The target was the signal recognition particle 19 kDa protein from the TACK group of archaea. Its binding site combined a strand surface (including I8, W10, K55 to R58 and Y69) with the N-terminal residues and a loop carrying Y59, P60, S61 and W63.

Target sequence: MRYKNCLIIWLNYFNRELTRKEGRRIAVNKAIRNPTLNELRDILLSMGYKIIDVKKARYPSSWWVESGYVVIDKDSIASNESKRSILYKTAKEWRRRRGG

Starting design, a 70-residue minibinder: GYEVDGELFEVEFDGLSFAFELAEDEAYDFFDEMIKKAEKAGDKERLKEIKNIKKEFEKARAQYLKEEAQ

Backbone model:
Amino acid sequence: MRYKNCLIIWLNYFNRELTRKEGRRIAVNKAIRNPTLNELRDILLSMGYKIIDVKKARYPSSWWVESGYVVIDKDSIASNESKRSILYKTAKEWRRRRGG
Amino acid sequence: GYEVDGELFEVEFDGLSFAFELAEDEAYDFFDEMIKKAEKAGDKERLKEIKNIKKEFEKARAQYLKEEAQ
């Protein structure tokens, strides 16, 4: 099955223990220690995104770390939002829930 | 076996589930690493498996990139 018109959000994008080369996409001082896929899903849901799927999988650049991704319907993303803005908003809410 | 789900190439390898982004070329570093490890270990079956996965990934990527150009 193809995920047409979808945005893929990987768990490892937020992982403070990884380098950018290993798949982190959030600045290290804003990243999350030991993030879980369930947390990622819950936060994205709370932001109003429509989740098509959630899958456990290994990211090639950091294959030794358990990871996964959330598939979001692009129609649930506001036209003024970018993938980058979504990631930083997600990380900000994640830090808030974790207590800073 | 492998599956293609939109921009992802999904495969089981060495008991683990992997997903490779078809638009990205970072998968090639992974394949090169695994090929080197299999060669160093003299593991002919593992080497054959990795090379086949790489071949299937390349076919799926070519198709994906062709469709994205439309």
């Amino acid at each position: 099955m193809r995920y047409k018109n979808c945005l893929i959000i990987w768990l490892n994008y937020f992982n403070r223990e990884l380098t950018r080369k290993e798949g982190r996409r959030i600045a290290v001082n804003k990243a999350i220690r030991n993030p879980t896929l369930n947390e990622l899903r819950d936060i994205l849901l709370s932001m109003g995104y429509k989740i098509i799927d959630v899958k456990k999988a290994r990211y090639p650049s950091s294959w030794w770390v358990e990871s996964g991704y959330v598939v979001i319907d692009k129609d649930s993303i506001a036209s003024n939002e970018s993938k980058r803005s979504i990631l930083y908003k997600t990380a900000k809410e994640w830090r808030r829930r974790r207590g800073g | 076996g492998y599956e293609v789900d939109g921009e992802l190439f999904e495969v089981e390898f060495d008991g683990l589930s992997f997903a490779f982004e078809l638009a990205e070329d970072e998968a090639y570093d992974f394949f090169d690493e695994m090929i080197k490890k299999a060669e160093k270990a003299g593991d002919k079956e593992r080497l054959k498996e990795i090379k086949n996965i790489k071949k299937e990934f390349e076919k799926a990527r070519a198709q994906y990139l062709k469709e994205e150009a439309q």

All structures and binding effects described here were computed, and none was measured. In the starting model, the binder's third strand lay along the target, with S17 and A19 hydrogen-bonded backbone to backbone with target R58. Its first two strands reached the target's N-terminus and strand surface, while its first helix covered target P60 and W63.

## Variant 1: L16I/E67I

With L16I/E67I, the design ranked far lower than the start. Binder L16, in the third strand, had rested against target R58, whereas E67, in the second helix, had no consistent partner on the target. The variant could not be placed reliably. Branching closer to the backbone at position 16 may have spoiled the fit, but the two edits were not separated.

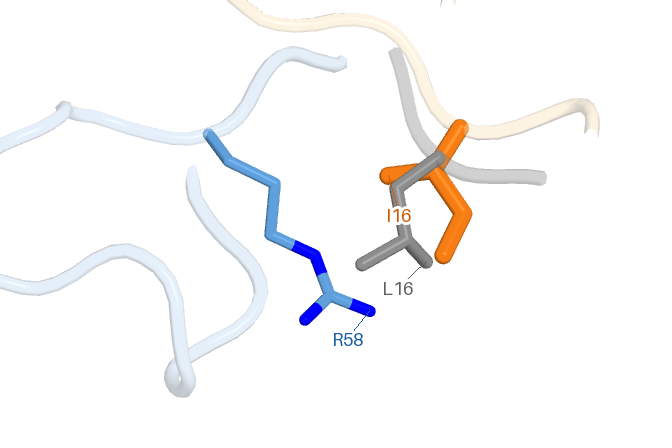
L16I is shown beside target R58, with the old side chain gray, the new one orange and the target blue. Here and below, any dashes link polar atoms that lie close in one sampled model; the discussion ignores those that don't recur across predictions.

## Variant 2: V4S/E10L

V4S/E10L left predicted affinity about unchanged, and the starting design was retained. In the binder's first strand, S4 formed a backbone hydrogen bond with target M1, which valine had only brushed. In the second strand, L10 gave up glutamate's salt bridge to target K55 and hydrogen bond to target Y69, merely grazing the tyrosine. The changes may have offset each other, or each may have mattered little.

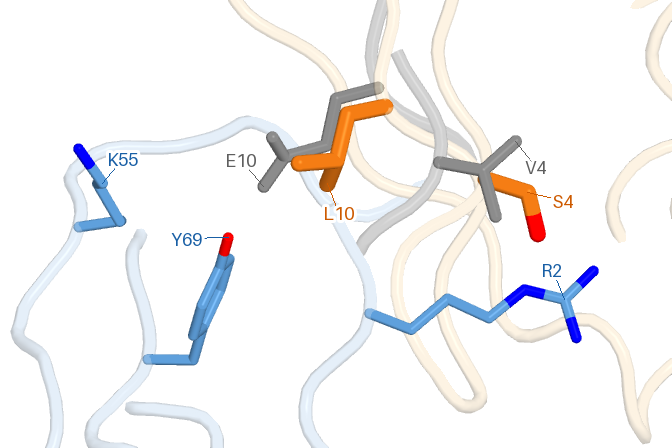
V4S/E10L is shown with target R2, K55 and Y69.

## Variant 3: E10R

E10R increased predicted affinity greatly and was carried forward. The contacts did not explain the gain. Arginine lost the salt bridge to target K55 and the hydrogen bond to target Y69, and placed a positive charge near that lysine, which would ordinarily be unfavorable. Binder E26 also lost its hydrogen bond to target S61. The original salt bridge was evidently dispensable in the model.

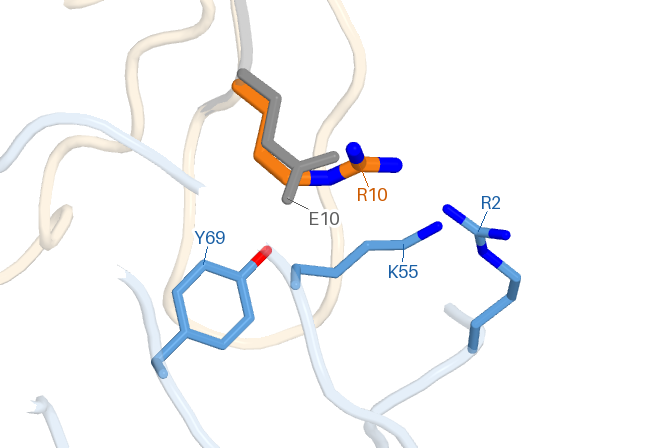
E10R appears with target R2, K55 and Y69.

## Variant 4: L16K/S17P

Adding L16K/S17P strengthened the modelled interaction, and both edits joined E10R in the best design so far. Binder K16 lay against target R58, as leucine had. Binder P17 kept the backbone hydrogen bond to R58 and added packing against target A57. Proline can still accept a hydrogen bond through its carbonyl, and its ring may have supplied nonpolar contact while stiffening the strand, although neither edit was tested alone.

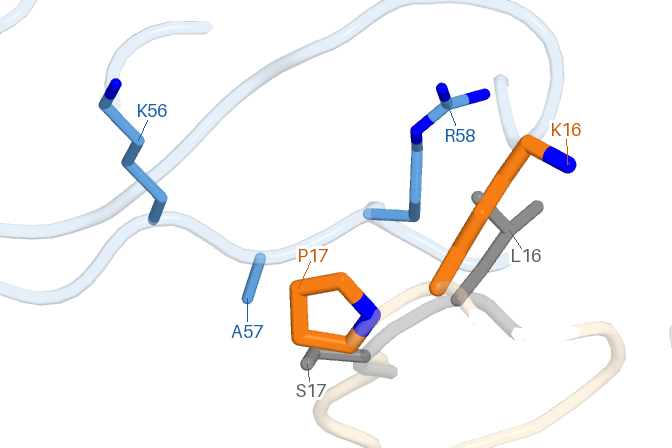
L16K/S17P is drawn with target K56, A57 and R58.

## Variant 5: P17M/F18E

P17M/F18E ranked far below the best design so far. Binder P17 had contacted target A57, and F18 had packed against target R58 and W63; with both replaced, no dependable binding arrangement emerged. Exchanging an aromatic ring for a carboxylate plausibly removed important packing, but loss of the proline could also have contributed.

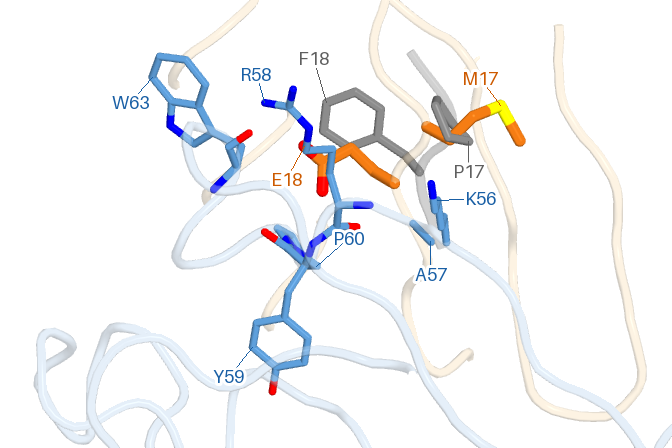
P17M/F18E is laid onto the earlier design's pose, with target K56 to P60 and W63.

## Variant 6: F18P

Predicted affinity fell sharply with F18P. The edit removed the ring that had met target R58 and W63, and the binder's position became uncertain. Proline also lacks a backbone NH and here directly followed binder P17, so distortion of the third strand may have compounded the lost packing.

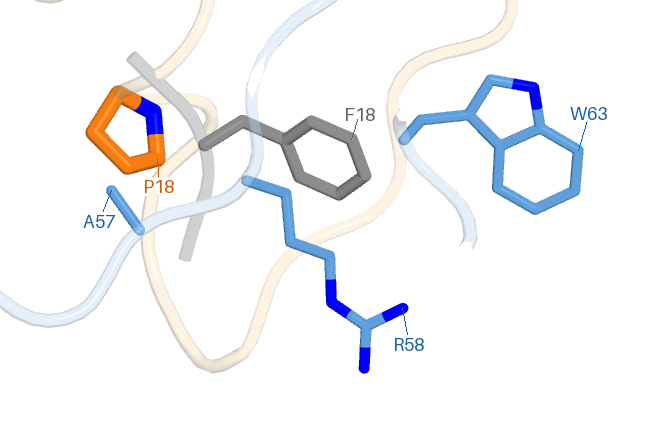
F18P is shown with target A57, R58 and W63.

## Variant 7: P17E

P17E made the modelled interaction much weaker. Glutamate preserved the backbone hydrogen bond to target R58 but lost proline's packing against target A57, suggesting that the ring's contact or rigidity was useful. Because the earlier serine had also lacked that packing, the larger, charged side chain may have carried a cost of its own.

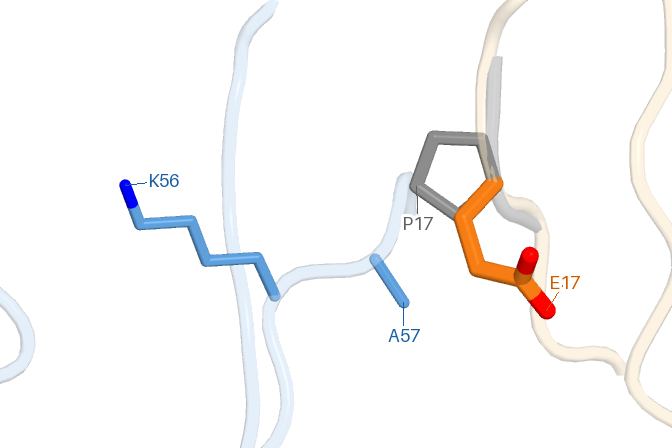
P17E appears beside target K56 and A57.

## Variant 8: D5Q

D5Q ranked about level with the best design so far and was not kept. In the binder's first strand, glutamine maintained the packing against target Y3 and added a hydrogen bond to it. Binder R10 exchanged its close charge approach to target K55 for packing on that residue and a hydrogen bond to target Y69. These seemingly favorable contacts brought no clear predicted benefit.

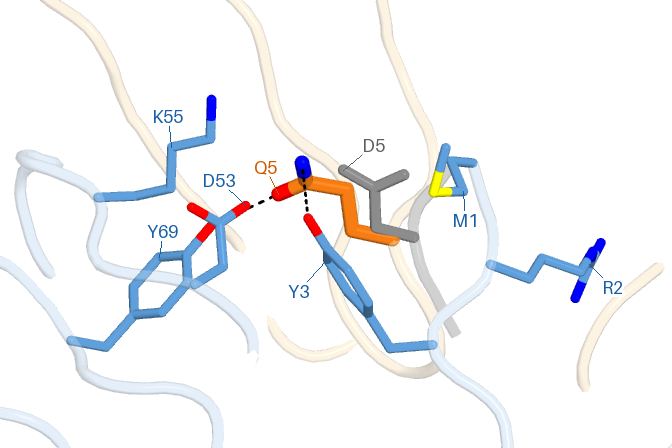
D5Q is drawn with target M1, R2, Y3, D53, K55 and Y69.

## Variant 9: A19L

A large decrease in predicted affinity followed A19L. Binder A19 had sat against target W10 while its backbone bonded to target R58, and the leucine variant had no reliable placement. Paired backbones hold a side chain close to its neighbors, so there was probably too little room for leucine.

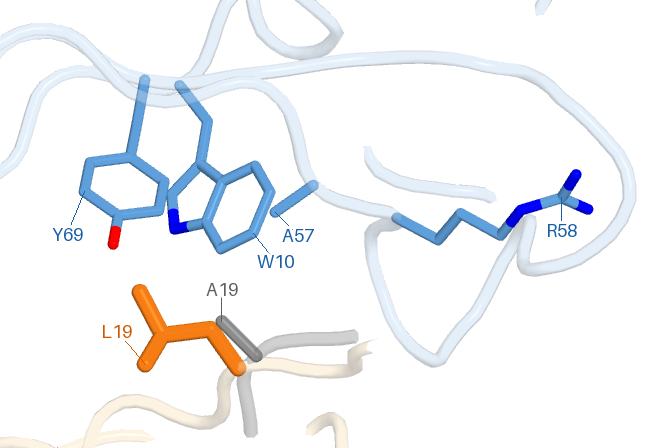
A19L is shown with target W10, A57, R58 and Y69.

## Variant 10: F30H

The F30H variant ranked far lower. In the binder's first helix, phenylalanine had covered target P60 and W63, but histidine reached only P60. Nearby binder residues E33 and M34 also lost their contacts with W63. New salt bridges from binder E3 and E7 to target R2 and K83, respectively, did not compensate, nor did packing of binder L8 on target W10. The smaller, more polar ring seemed unable to hold the helix against W63.

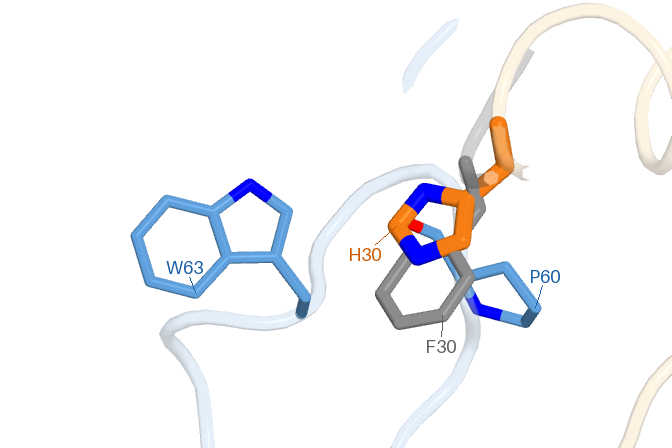
F30H appears with target P60 and W63.

## Variant 11: F20L/F30M

F20L/F30M weakened the modelled interaction greatly. Binder L20, in the third strand, and M30 both still touched target P60, but position 30 again lost target W63. Binder D5 gained a hydrogen bond to the backbone of target R2. Both replacements were nonpolar, suggesting that aromatic size and shape mattered beyond hydrophobicity, though the share due to each edit remained unknown.

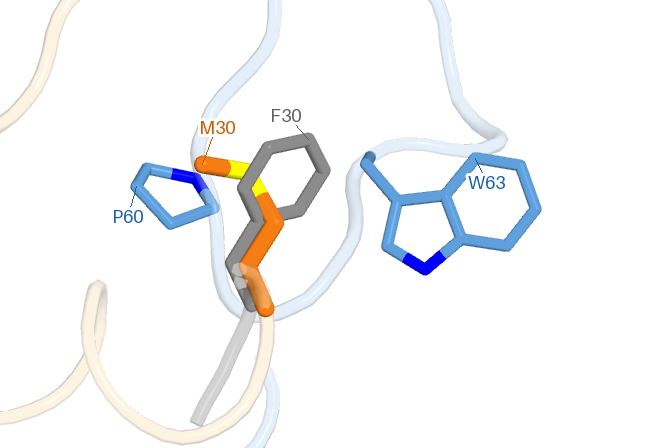
F30M is shown with target P60 and W63.

## Variant 12: R10I

Predicted affinity decreased with R10I. Isoleucine removed the positive charge near target K55 and made only glancing contact with target Y69, while binder E21 gained a hydrogen bond to target Y13. Arginine thus outranked both glutamate and isoleucine at this second-strand position, for reasons the contacts did not reveal.

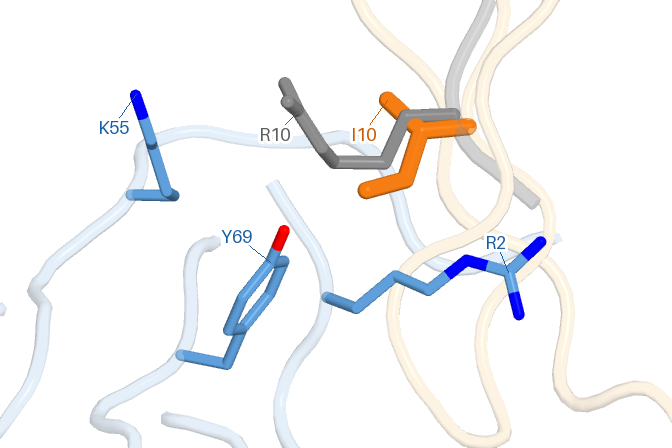
R10I is drawn with target R2, K55 and Y69.

## Variant 13: A19S

A19S ranked far lower than the best design so far. Serine retained the contact with target W10 and the backbone bond to target R58, and added packing and a hydrogen bond with target Y69. Elsewhere, binder L8 lost its packing on target I8, and binder E33 its packing on target W63. Accommodating even a hydroxyl may have shifted the interface, or the new bond may not have repaid the cost of shedding water.

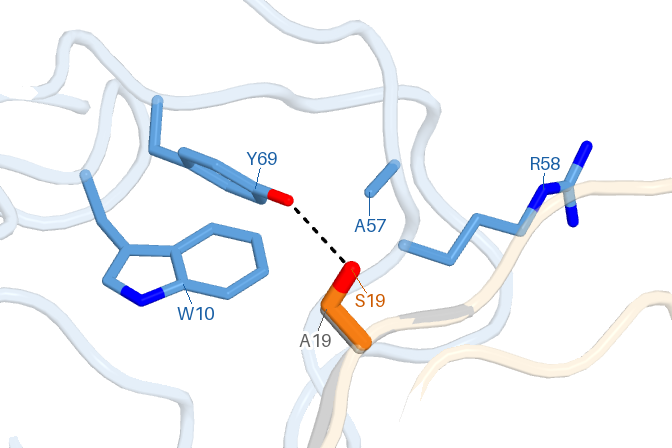
A19S appears with target W10, A57, R58 and Y69.

## Variant 14: D5W/G6F

D5W/G6F produced little change in predicted affinity and was not carried forward. Binder position 5 moved from target Y3 to target D53 and V71. In the adjoining binder loop, F6 packed against target Y3, K4, C6 and I8, where glycine had only skimmed the N-terminus. Binder R10 traded its proximity to target K55 for a salt bridge with D53 and a hydrogen bond with Y69. Extra contact in this region again failed to raise the ranking.

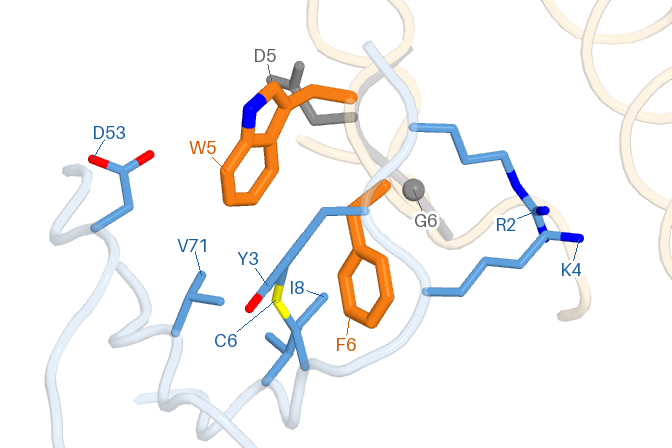
D5W/G6F is shown with target R2, Y3, K4, C6, I8, D53 and V71.

## Variant 15: K16E/F18L

The modelled interaction became much weaker with K16E/F18L. Binder E16 still lay against target R58, while L18 contacted R58 and P60 but no longer W63. Binder E33 also lost its hold on W63, and new hydrogen bonds from binder R10 to target Y69 and binder E26 to target Y59 did not make up the difference. Uncovering W63 was a plausible cause, although the charge reversal at position 16 could not be excluded.

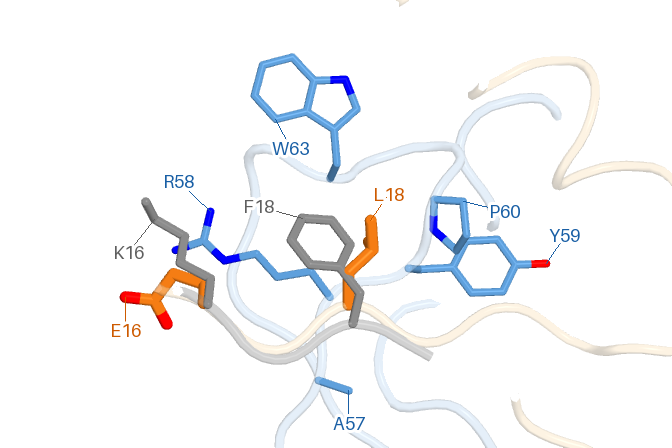
K16E/F18L is drawn with target A57 to P60 and W63.

## Variant 16: A19I

A19I lowered predicted affinity steeply. Where alanine had fitted against target W10 beside the backbone pairing with R58, isoleucine yielded no trustworthy model of the complex. Together with the leucine and serine results, this pointed to a tight space suited to a small, nonpolar side chain.

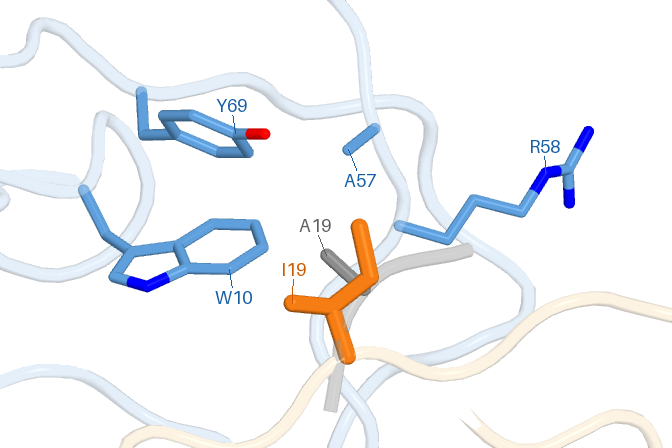
A19I is shown with target W10, A57, R58 and Y69.

## Variant 17: E21R

E21R ranked lower than the best design so far. In the binder's third strand, glutamate had accepted a hydrogen bond from target W10. Arginine bonded to target Y59 instead and brought its positive charge near target R25. Loss of the acceptor, charge repulsion or both could have accounted for the decline.

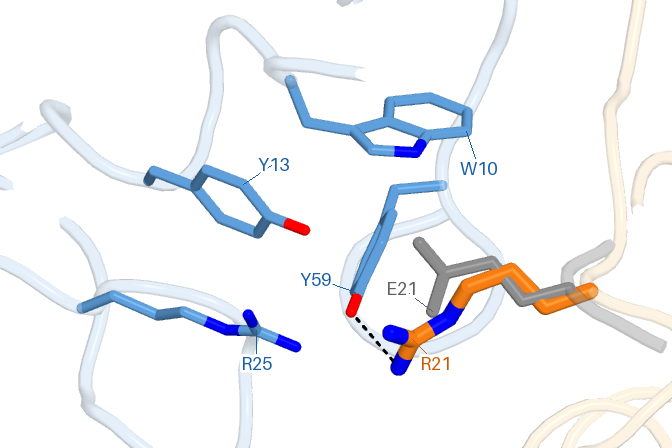
E21R appears with target W10, Y13, R25 and Y59.

## The final design and the target's preferences

The best design overall was variant 4, which carried E10R/L16K/S17P. It ranked far higher than the start, and its interface was predicted with confidence.

Final sequence: GYEVDGELFRVEFDGKPFAFELAEDEAYDFFDEMIKKAEKAGDKERLKEIKNIKKEFEKARAQYLKEEAQ

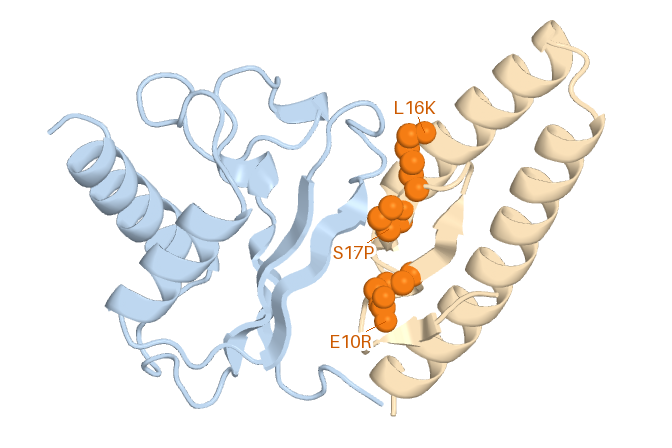
The final complex is shown with the target pale blue, the binder pale orange and the side chains that differ from the start as orange spheres.

The predictions favored a binder strand paired with the backbone of target R58 through positions 17 and 19. Proline at 17, introduced together with lysine at 16, added contact with target A57 and was much preferred to glutamate. Position 19 favored alanine against target W10, with both larger and more polar replacements ranking far lower.

Around target P60 and W63, the predictions favored phenylalanine at binder positions 18, 20 and 30, supported by E33 and M34. The evidence was most direct for F30 and weakest for F20, which was changed only in a pair. Glutamate was preferred to arginine at binder position 21, where it could accept a hydrogen bond from target W10, and arginine was preferred at position 10 without an evident structural reason.

The changes to avoid, according to these models, were added bulk or polarity at binder position 19, proline at 18, and replacements that reduced aromatic packing on target W63. Additional contacts around the target's N-terminus were tolerated but gave no clear gain in predicted affinity.